Mutations in a nanobody designed against ribosomal protein bS6

The target was small ribosomal subunit protein bS6 from an Anaerolineae bacterium.

Target sequence: MNEYELVFIIQPNADEARQAAVKERVAAYIAANGGEVTNMRDWGMRRLAYPIRKMSSGFYVITRFRLAPNAVAGLQRELRLNEDVLRGLIVRSDEVAAPAQ

Starting nanobody, numbered sequentially rather than by an antibody scheme: EVQLVESGGGQVETGGSLRLSCQASGSTFRIIVEAWFRQRPGKEREFVATIGYSEGTTTYGSSVKGRFTISRDNAKSTVYLQMNSLKPEDTAVYYCYAVDSGRSSWGQGTQVTVSS

Folding the sequences together gives this model.
């Protein structure tokens, strides 16, 4: 098990139910692969540094978790395939400095 | 913060059934996912089943699929694990797990022993 941080951005037009569904899929994937979410926090609606899919804002969620390294690629795939996710970035948090804000 | 308490563990013969309960208390409206894990003797903790809070989507570990069923009673803030066709290999401490919008929580575990 390694420790990771995921920042993912939910498209701004997703209502609360769709936001909850995205968070649920992330947490369920991690659990189903023997991992553990240690923290999942909403940063909320933020302006993007540049537009993504013609959208200028998004709903940011930060997740810290433990997961086997061989399952991380599948999590990335889950995020990429979710139409409500504008972007997801996973970094190994036990080897890297905290991301810049 | 969410506290989780498991119950329903015990001793049962091979082929028998048990139903585990996990009662959540505290800020249960923040729960995103609930799950069961187990730790068999000398093994690492392993995934058993998940249930999503908003959509109710369930996922099972391959060794229990078809035999175990996870369900939730929102009125009681309780998640269940119905374990059918139990085998000696299912002997473990079963842990309830929840992710909320802040952190995750674990119960203290309940022992299940399946005798041959």
């Amino acid at each position: 098990m390694n420790e990771y941080e995921l920042v993912f951005i939910i498209q701004p037009n997703a209502d609360e139910a769709r936001q909850a569904a995205v968070k649920e899929r992330v947490a369920a994937y991690i659990a189903a692969n023997g991992g553990e979410v240690t923290n999942m926090r909403d940063w909320g609606m933020r302006r993007l540094a540049y537009p993504i899919r013609k959208m200028s804002s998004g709903f940011y969620v930060i997740t810290r978790f433990r997961l086997a390294p061989n399952a991380v690629a599948g999590l990335q795939r889950e995020l990429r395939l979710n139409e409500d996710v504008l972007r997801g970035l996973i970094v190994r948090s036990d080897e890297v400095a905290a991301p810049a804000q | 913060e969410v506290q989780l308490v498991e119950s329903g563990g015990g001793q049962v013969e091979t082929g028998g059934s048990l139903r585990l309960s996990c009662q959540a208390s505290g800020s249960t409206f923040r729960i995103i996912v609930e799950a069961w894990f187990r730790q068999r003797p000398g093994k690492e903790r392993e995934f058993v089943a998940t249930i999503g809070y908003s959509e109710g989507t369930t996922t099972y570990g391959s060794s229990v699929k078809g035999r175990f069923t996870i369900s939730r009673d929102n009125a009681k803030s309780t998640v269940y694990l119905q374990m059918n066709s139990l085998k000696p290999e299912d002997t473990a401490v079963y842990y309830c797990y929840a992710v909320d919008s802040g952190r995750s929580s674990w119960g203290q575990g309940t022992q299940v022993t399946v005798s041959s």

All structures and effects on binding came from computation, and none was measured experimentally.

1. The first step put valine in place of Gly52 and asparagine in place of Gly56 in the binder's CDR2 loop, where both glycines grazed target Glu24. The resulting binder was predicted to stick about as well as the starting design, which was retained. Val52 packed against that glutamate, but binder Tyr53 and Glu55 lost their backbone hydrogen bonds to it, so gains and losses may have cancelled.

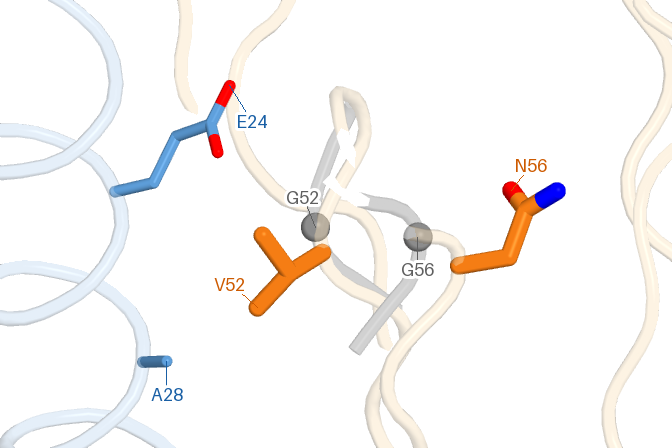
Valine in place of Gly52 and asparagine in place of Gly56 near target Glu24 and Ala28, with old side chains gray, new ones orange and target residues blue. Here and below, any dashes link polar atoms that lie close in one sampled model; some don't hold up in repeat predictions, and the text doesn't count them.

2. The binder's CDR3 loop received isoleucine in place of Tyr97 and glutamate in place of Gly102. The tyrosine had rested against target Glu36 and hydrogen-bonded to the Val37 backbone, while the glycine's backbone bonded to target Asn39 and Met40. When introduced, the mutations greatly impaired predicted binding and were dropped. Ile97 made no stable contact and Glu102 only brushed the target, suggesting that the lost hydrogen bonds had anchored the loop.

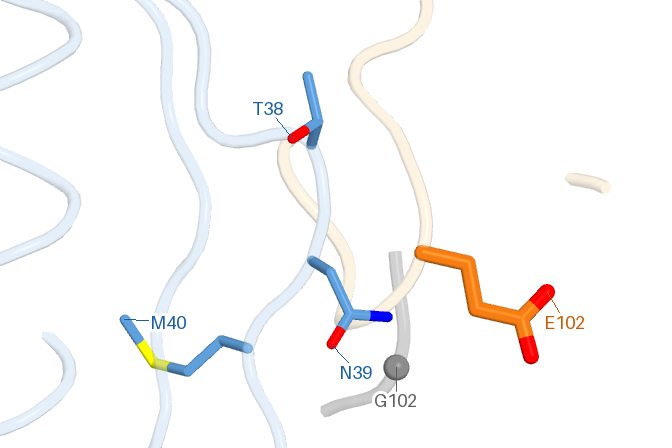
Glutamate in place of Gly102, with target Thr38, Asn39 and Met40.

3. Glutamate in place of Gly52, which grazed target Glu24, was combined with lysine in place of Tyr97, the partner of target Glu36 and Val37. The pair was a large setback for predicted binding and was discarded. The binder could not be placed reliably, but repulsion from target Glu24 and loss of the aromatic ring were both plausible causes.

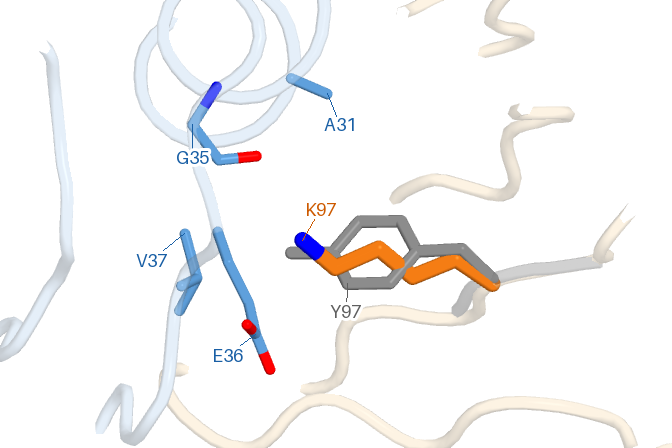
Lysine in place of Tyr97, overlaid on the earlier pose, with target Ala31, Gly35, Glu36 and Val37.

4. Serine in place of Tyr97 and leucine in place of Ser104 altered two CDR3 side chains that hydrogen-bonded to the backbone of target Val37. The binder bearing them was predicted to stick far worse than the best design so far and was set aside. No dependable binding arrangement emerged, perhaps because leucine has no hydroxyl and serine lacks tyrosine's reach.

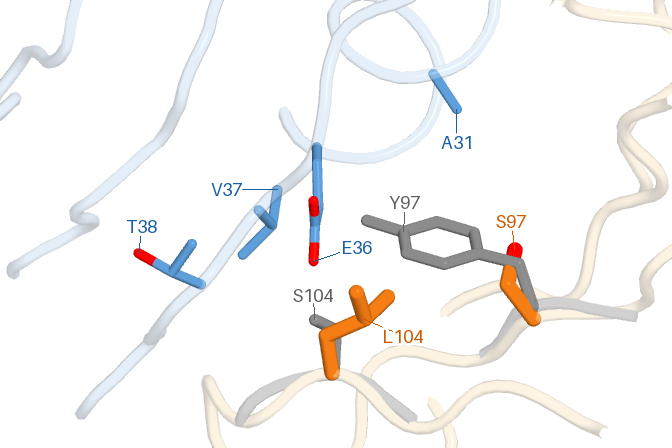
Leucine in place of Ser104 and serine in place of Tyr97, overlaid on the earlier pose, with target Ala31, Glu36, Val37 and Thr38.

5. This step placed aspartate in place of Gly52, beside target Glu24, and valine in place of Arg103, a CDR3 residue skimming target Thr38, Asn39 and Met40. Together they sharply impaired modelled binding and were not kept. The binder's position became uncertain. An acid next to the target glutamate may again have been unfavorable, although the arginine's removal could also have mattered.

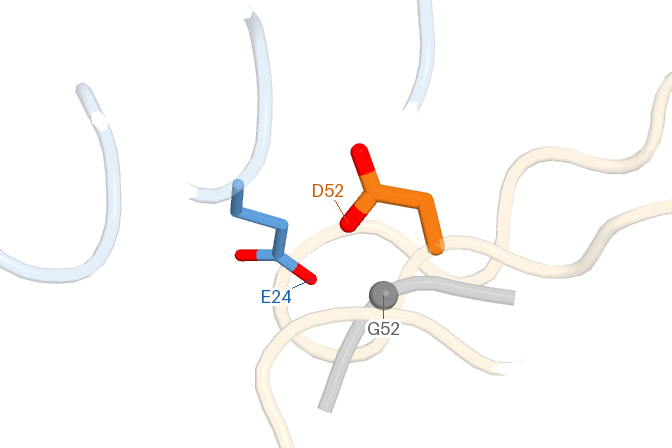
Aspartate in place of Gly52, with target Glu24.

6. CDR2 received tyrosine in place of Gly52 and threonine in place of Ser54. The glycine had grazed target Glu24, and the serine's backbone had hydrogen-bonded to it. The combination was a major setback for computed binding and was rejected. Without a trustworthy model of the complex, crowding of the target helix by the new ring remained only a possibility.

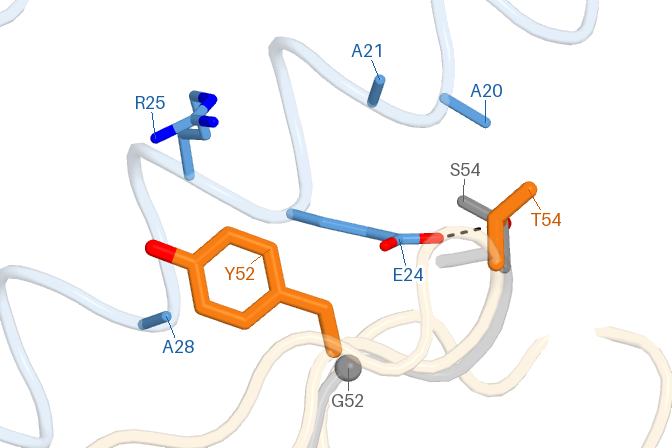
Threonine in place of Ser54 and tyrosine in place of Gly52, with target Ala20, Ala21, Glu24, Arg25 and Ala28.

7. Lysine in place of Thr50, a CDR2 residue lightly touching target Ala28, accompanied leucine in place of Val99, which lay in CDR3 against target Ala27 and Val37. This binder was expected to stick far worse than the best design so far and was dropped. Its placement was unresolved. A long charged chain may have suited the alanine-rich surface poorly, or leucine may have exceeded the available space.

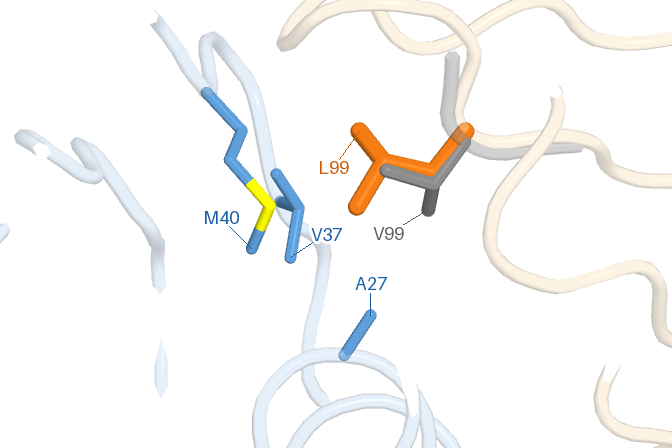
Leucine in place of Val99, overlaid on the earlier pose, with target Ala27, Val37 and Met40.

8. Threonine in place of Ser54, whose backbone bonded to target Glu24, was paired with leucine in place of Tyr97, which engaged target Glu36 and Val37. These mutations severely impaired predicted binding and were discarded. Thr54 kept the bond and packed against target Ala20, and binder Ser101 gained a backbone bond to target Met40. Leu97, however, made no lasting contact, so the missing tyrosine seemed the likelier cause.

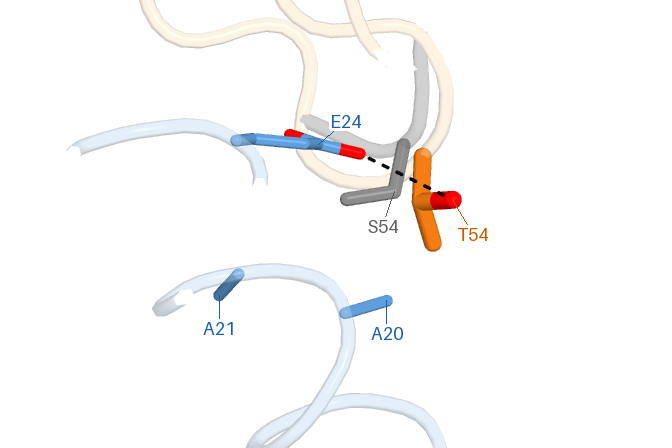
Threonine in place of Ser54, with target Ala20, Ala21 and Glu24.

9. CDR3 received threonine in place of Tyr97, the contact for target Glu36 and Val37, and aspartate in place of Ser101, which brushed target Met40. The pair was a large setback for modelled binding and was not retained. Thr97 had no steady partner, Asp101 sat near the like charge of target Asp42, and packing against target Ala27 and Ala28 diminished. Lost contact and repulsion could both have contributed.

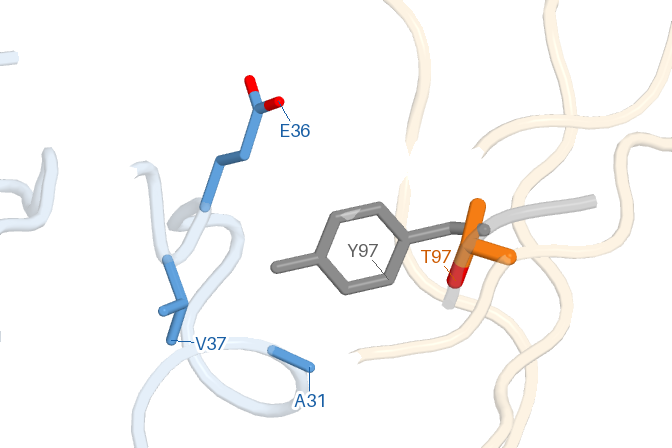
Threonine in place of Tyr97, with target Ala31, Glu36 and Val37.

10. Methionine in place of Thr50 and phenylalanine in place of Gly52 enlarged two CDR2 residues that lightly touched target Ala28 and Glu24, respectively. The binder bearing them was predicted to stick far worse than the best design so far and was rejected. No reliable complex was obtained, possibly because the added bulk held the loop away from the helix.

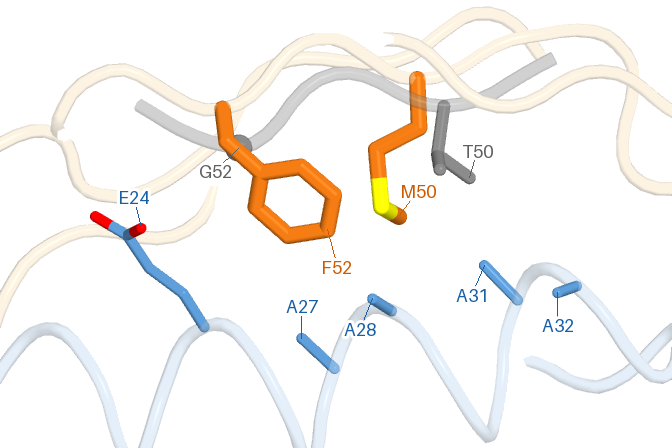
Methionine in place of Thr50 and phenylalanine in place of Gly52, with target Glu24, Ala27, Ala28, Ala31 and Ala32.

11. This step put phenylalanine in place of Val33, a CDR1 residue seated against target Glu24, Ala27 and Ala28, and leucine in place of Thr50, which grazed that last alanine. The mutations strongly impaired computed binding and were dropped. Phe33 packed only against target Ala27, Leu50 made glancing contacts, and binder Phe37, Tyr53 and Glu55 each lost an interaction with the helix. The larger side chains probably disturbed a close fit.

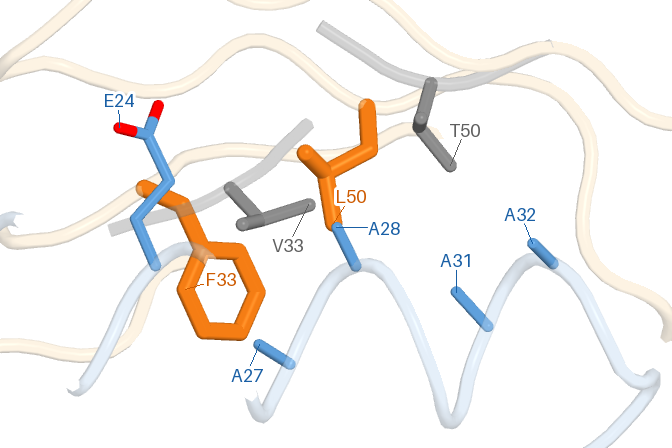
Phenylalanine in place of Val33 and leucine in place of Thr50, with target Glu24, Ala27, Ala28, Ala31 and Ala32.

12. Alanine in place of Tyr53, whose backbone in CDR2 bonded to target Glu24, came with isoleucine in place of Val99, which rested on target Ala27 and Val37. The pair was a major setback for predicted binding and was set aside. Both new residues preserved the old interactions, so the contacts did not explain the result.

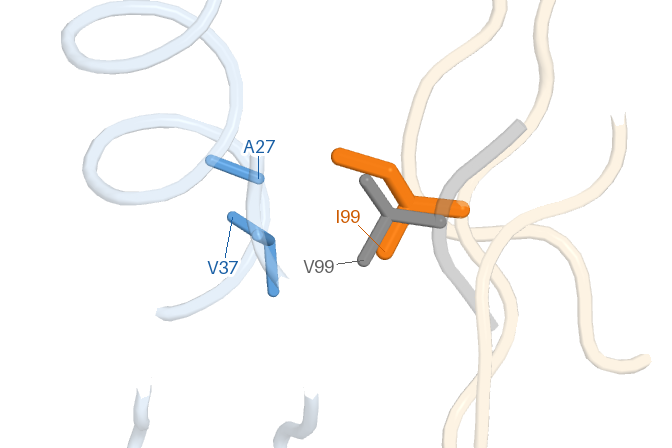
Isoleucine in place of Val99, with target Ala27 and Val37.

13. Tyrosine in place of Thr59, a CDR2 residue skimming target Ala32, was combined with histidine in place of Ser104, which bonded to the target's Val37 backbone. This binder was predicted to stick worse than the best design so far and was not kept. Tyr59 packed against target Ala28 and Ala32, and His104 hydrogen-bonded to target Glu36 and Thr38. These gains apparently did not offset losing the serine's bond and the contact of binder Val99 with target Ala27.

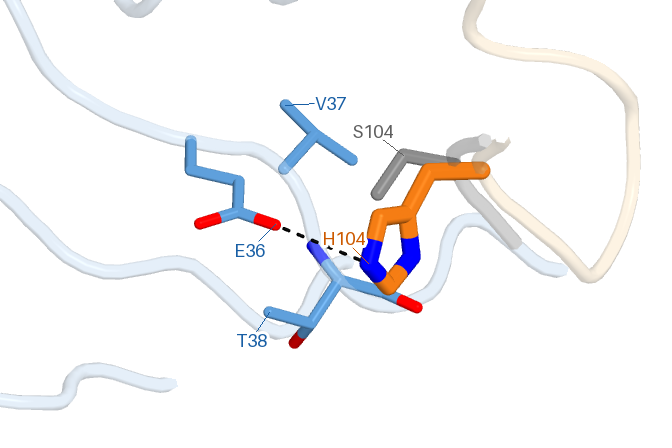
Histidine in place of Ser104, with target Glu36, Val37 and Thr38.

14. Tyrosine in place of Gly56 and proline in place of Arg103 changed residues in light contact with the target, the first at Glu24 and the second at Thr38, Asn39 and Met40. When introduced, the mutations improved predicted binding, and both were carried forward. Neither new residue made much contact, but binder Ser104 gained a backbone-to-backbone hydrogen bond with target Thr38, and binder Glu55 no longer lay close to the charge of target Glu24. Binder Tyr53 and Gly102 lost their bonds to target Glu24 and Asn39, respectively. Proline restricts backbone motion and may have steadied CDR3 along the target strand, though its effect could not be separated from the tyrosine's.

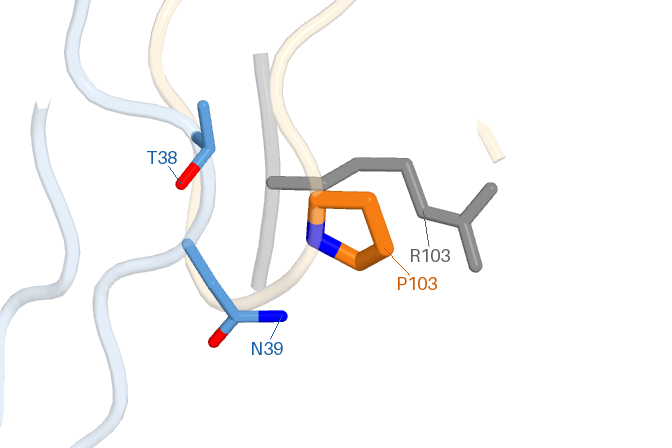
Proline in place of Arg103, with target Thr38 and Asn39.

15. Isoleucine in place of Val33, which now packed against target Glu24 and Ala27, accompanied alanine in place of Asp100, a CDR3 residue brushing target Met40. The pair was an improvement for predicted binding and joined the best design so far. Ile33 also reached target Ala28 and Ala100 remained peripheral, while binder Glu55 again approached the charge of target Glu24. Fuller nonpolar packing or removal of an acid near an acidic surface could have been responsible.

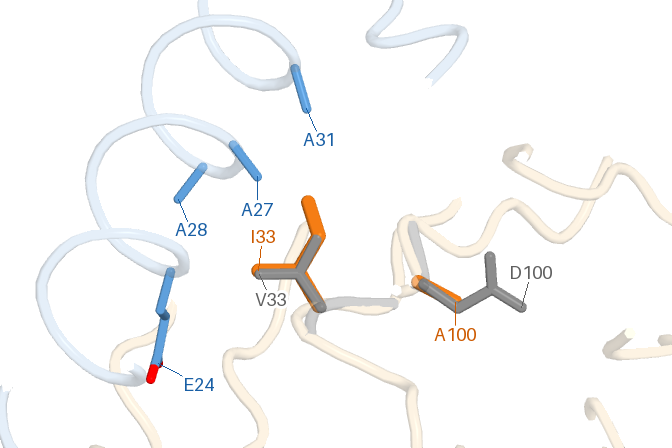
Isoleucine in place of Val33 and alanine in place of Asp100, with target Glu24, Ala27, Ala28 and Ala31.

16. This step put valine in place of Ile33, which covered target Glu24, Ala27 and Ala28, and aspartate in place of Ser54, which touched target Ala20 and bonded to Glu24. The resulting binder was expected to stick worse than the best design so far and was discarded. Val33 kept the same partners, but Asp54 merely grazed target Glu24, and binder Glu55 lost its packing and backbone bond. Charge repulsion may have displaced CDR2, although the return to valine could have contributed.

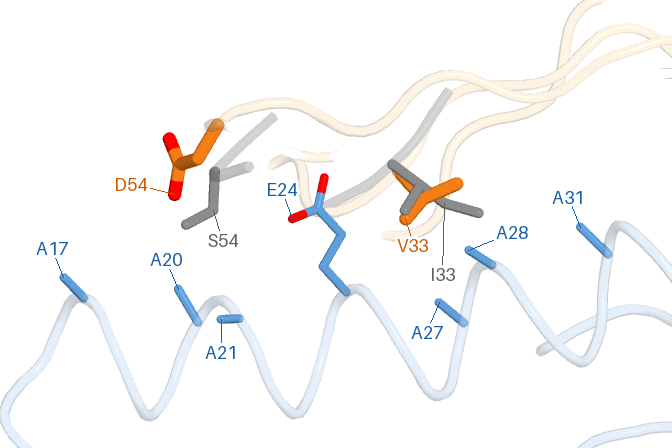
Valine in place of Ile33 and aspartate in place of Ser54, with target residues including Ala20, Ala21, Glu24, Ala27 and Ala28.

17. Tyrosine in place of Ile32, a CDR1 residue against target Lys23, Glu24 and Met40, was paired with phenylalanine in place of Ser54, the partner of target Ala20 and Glu24. The mutations had essentially no effect on predicted binding and were not adopted. Both positions kept their contacts, and Tyr32 added packing against target Ala20 and a hydrogen bond to Lys23. These sites seemingly had room for rings without a net benefit.

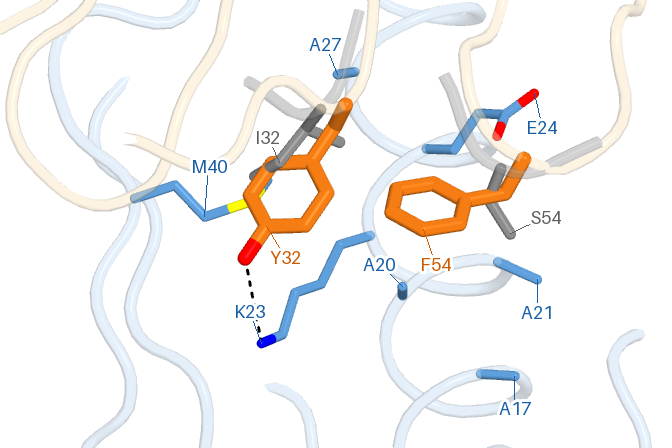
Tyrosine in place of Ile32 and phenylalanine in place of Ser54, with target residues including Ala20, Lys23, Glu24 and Met40.

The best design overall carried isoleucine in place of Val33, tyrosine in place of Gly56, alanine in place of Asp100 and proline in place of Arg103. It was predicted to bind far better than the starting nanobody, through a confidently modelled interface.

Final sequence: EVQLVESGGGQVETGGSLRLSCQASGSTFRIIIEAWFRQRPGKEREFVATIGYSEYTTTYGSSVKGRFTISRDNAKSTVYLQMNSLKPEDTAVYYCYAVASGPSSWGQGTQVTVSS

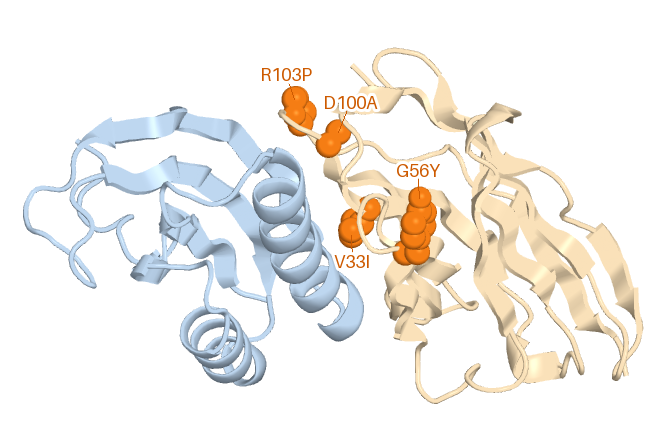
The final complex, with the target pale blue, the binder pale orange and side chains differing from the start as orange spheres.

The predictions favored a binder that engaged both a helix and a strand of the target, although paired mutations left each residue's role an inference. Against the alanine-rich helix, they favored nonpolar side chains: binder Ile32 and Ile33, with framework Phe37 and Phe47. The backbone at binder positions 54 and 55 supplied hydrogen bonds to target Glu24. Along the strand, they favored the ring and hydroxyl of binder Tyr97, a compact Val99, and Trp106 against target Glu36. Binder Gly102 and Ser104 bonded to the strand's backbone, with proline suited to the position between them.

The predictions disfavored every variant that replaced binder Tyr97 or Ser104, enlarged Thr50 or Val99, put an acid or ring at position 52, or put a ring at 33. They also argued against adding negative charge near target Glu24 or Asp42. Overall, they favored modest changes that preserved close packing on the helix and hydrogen bonding along the strand.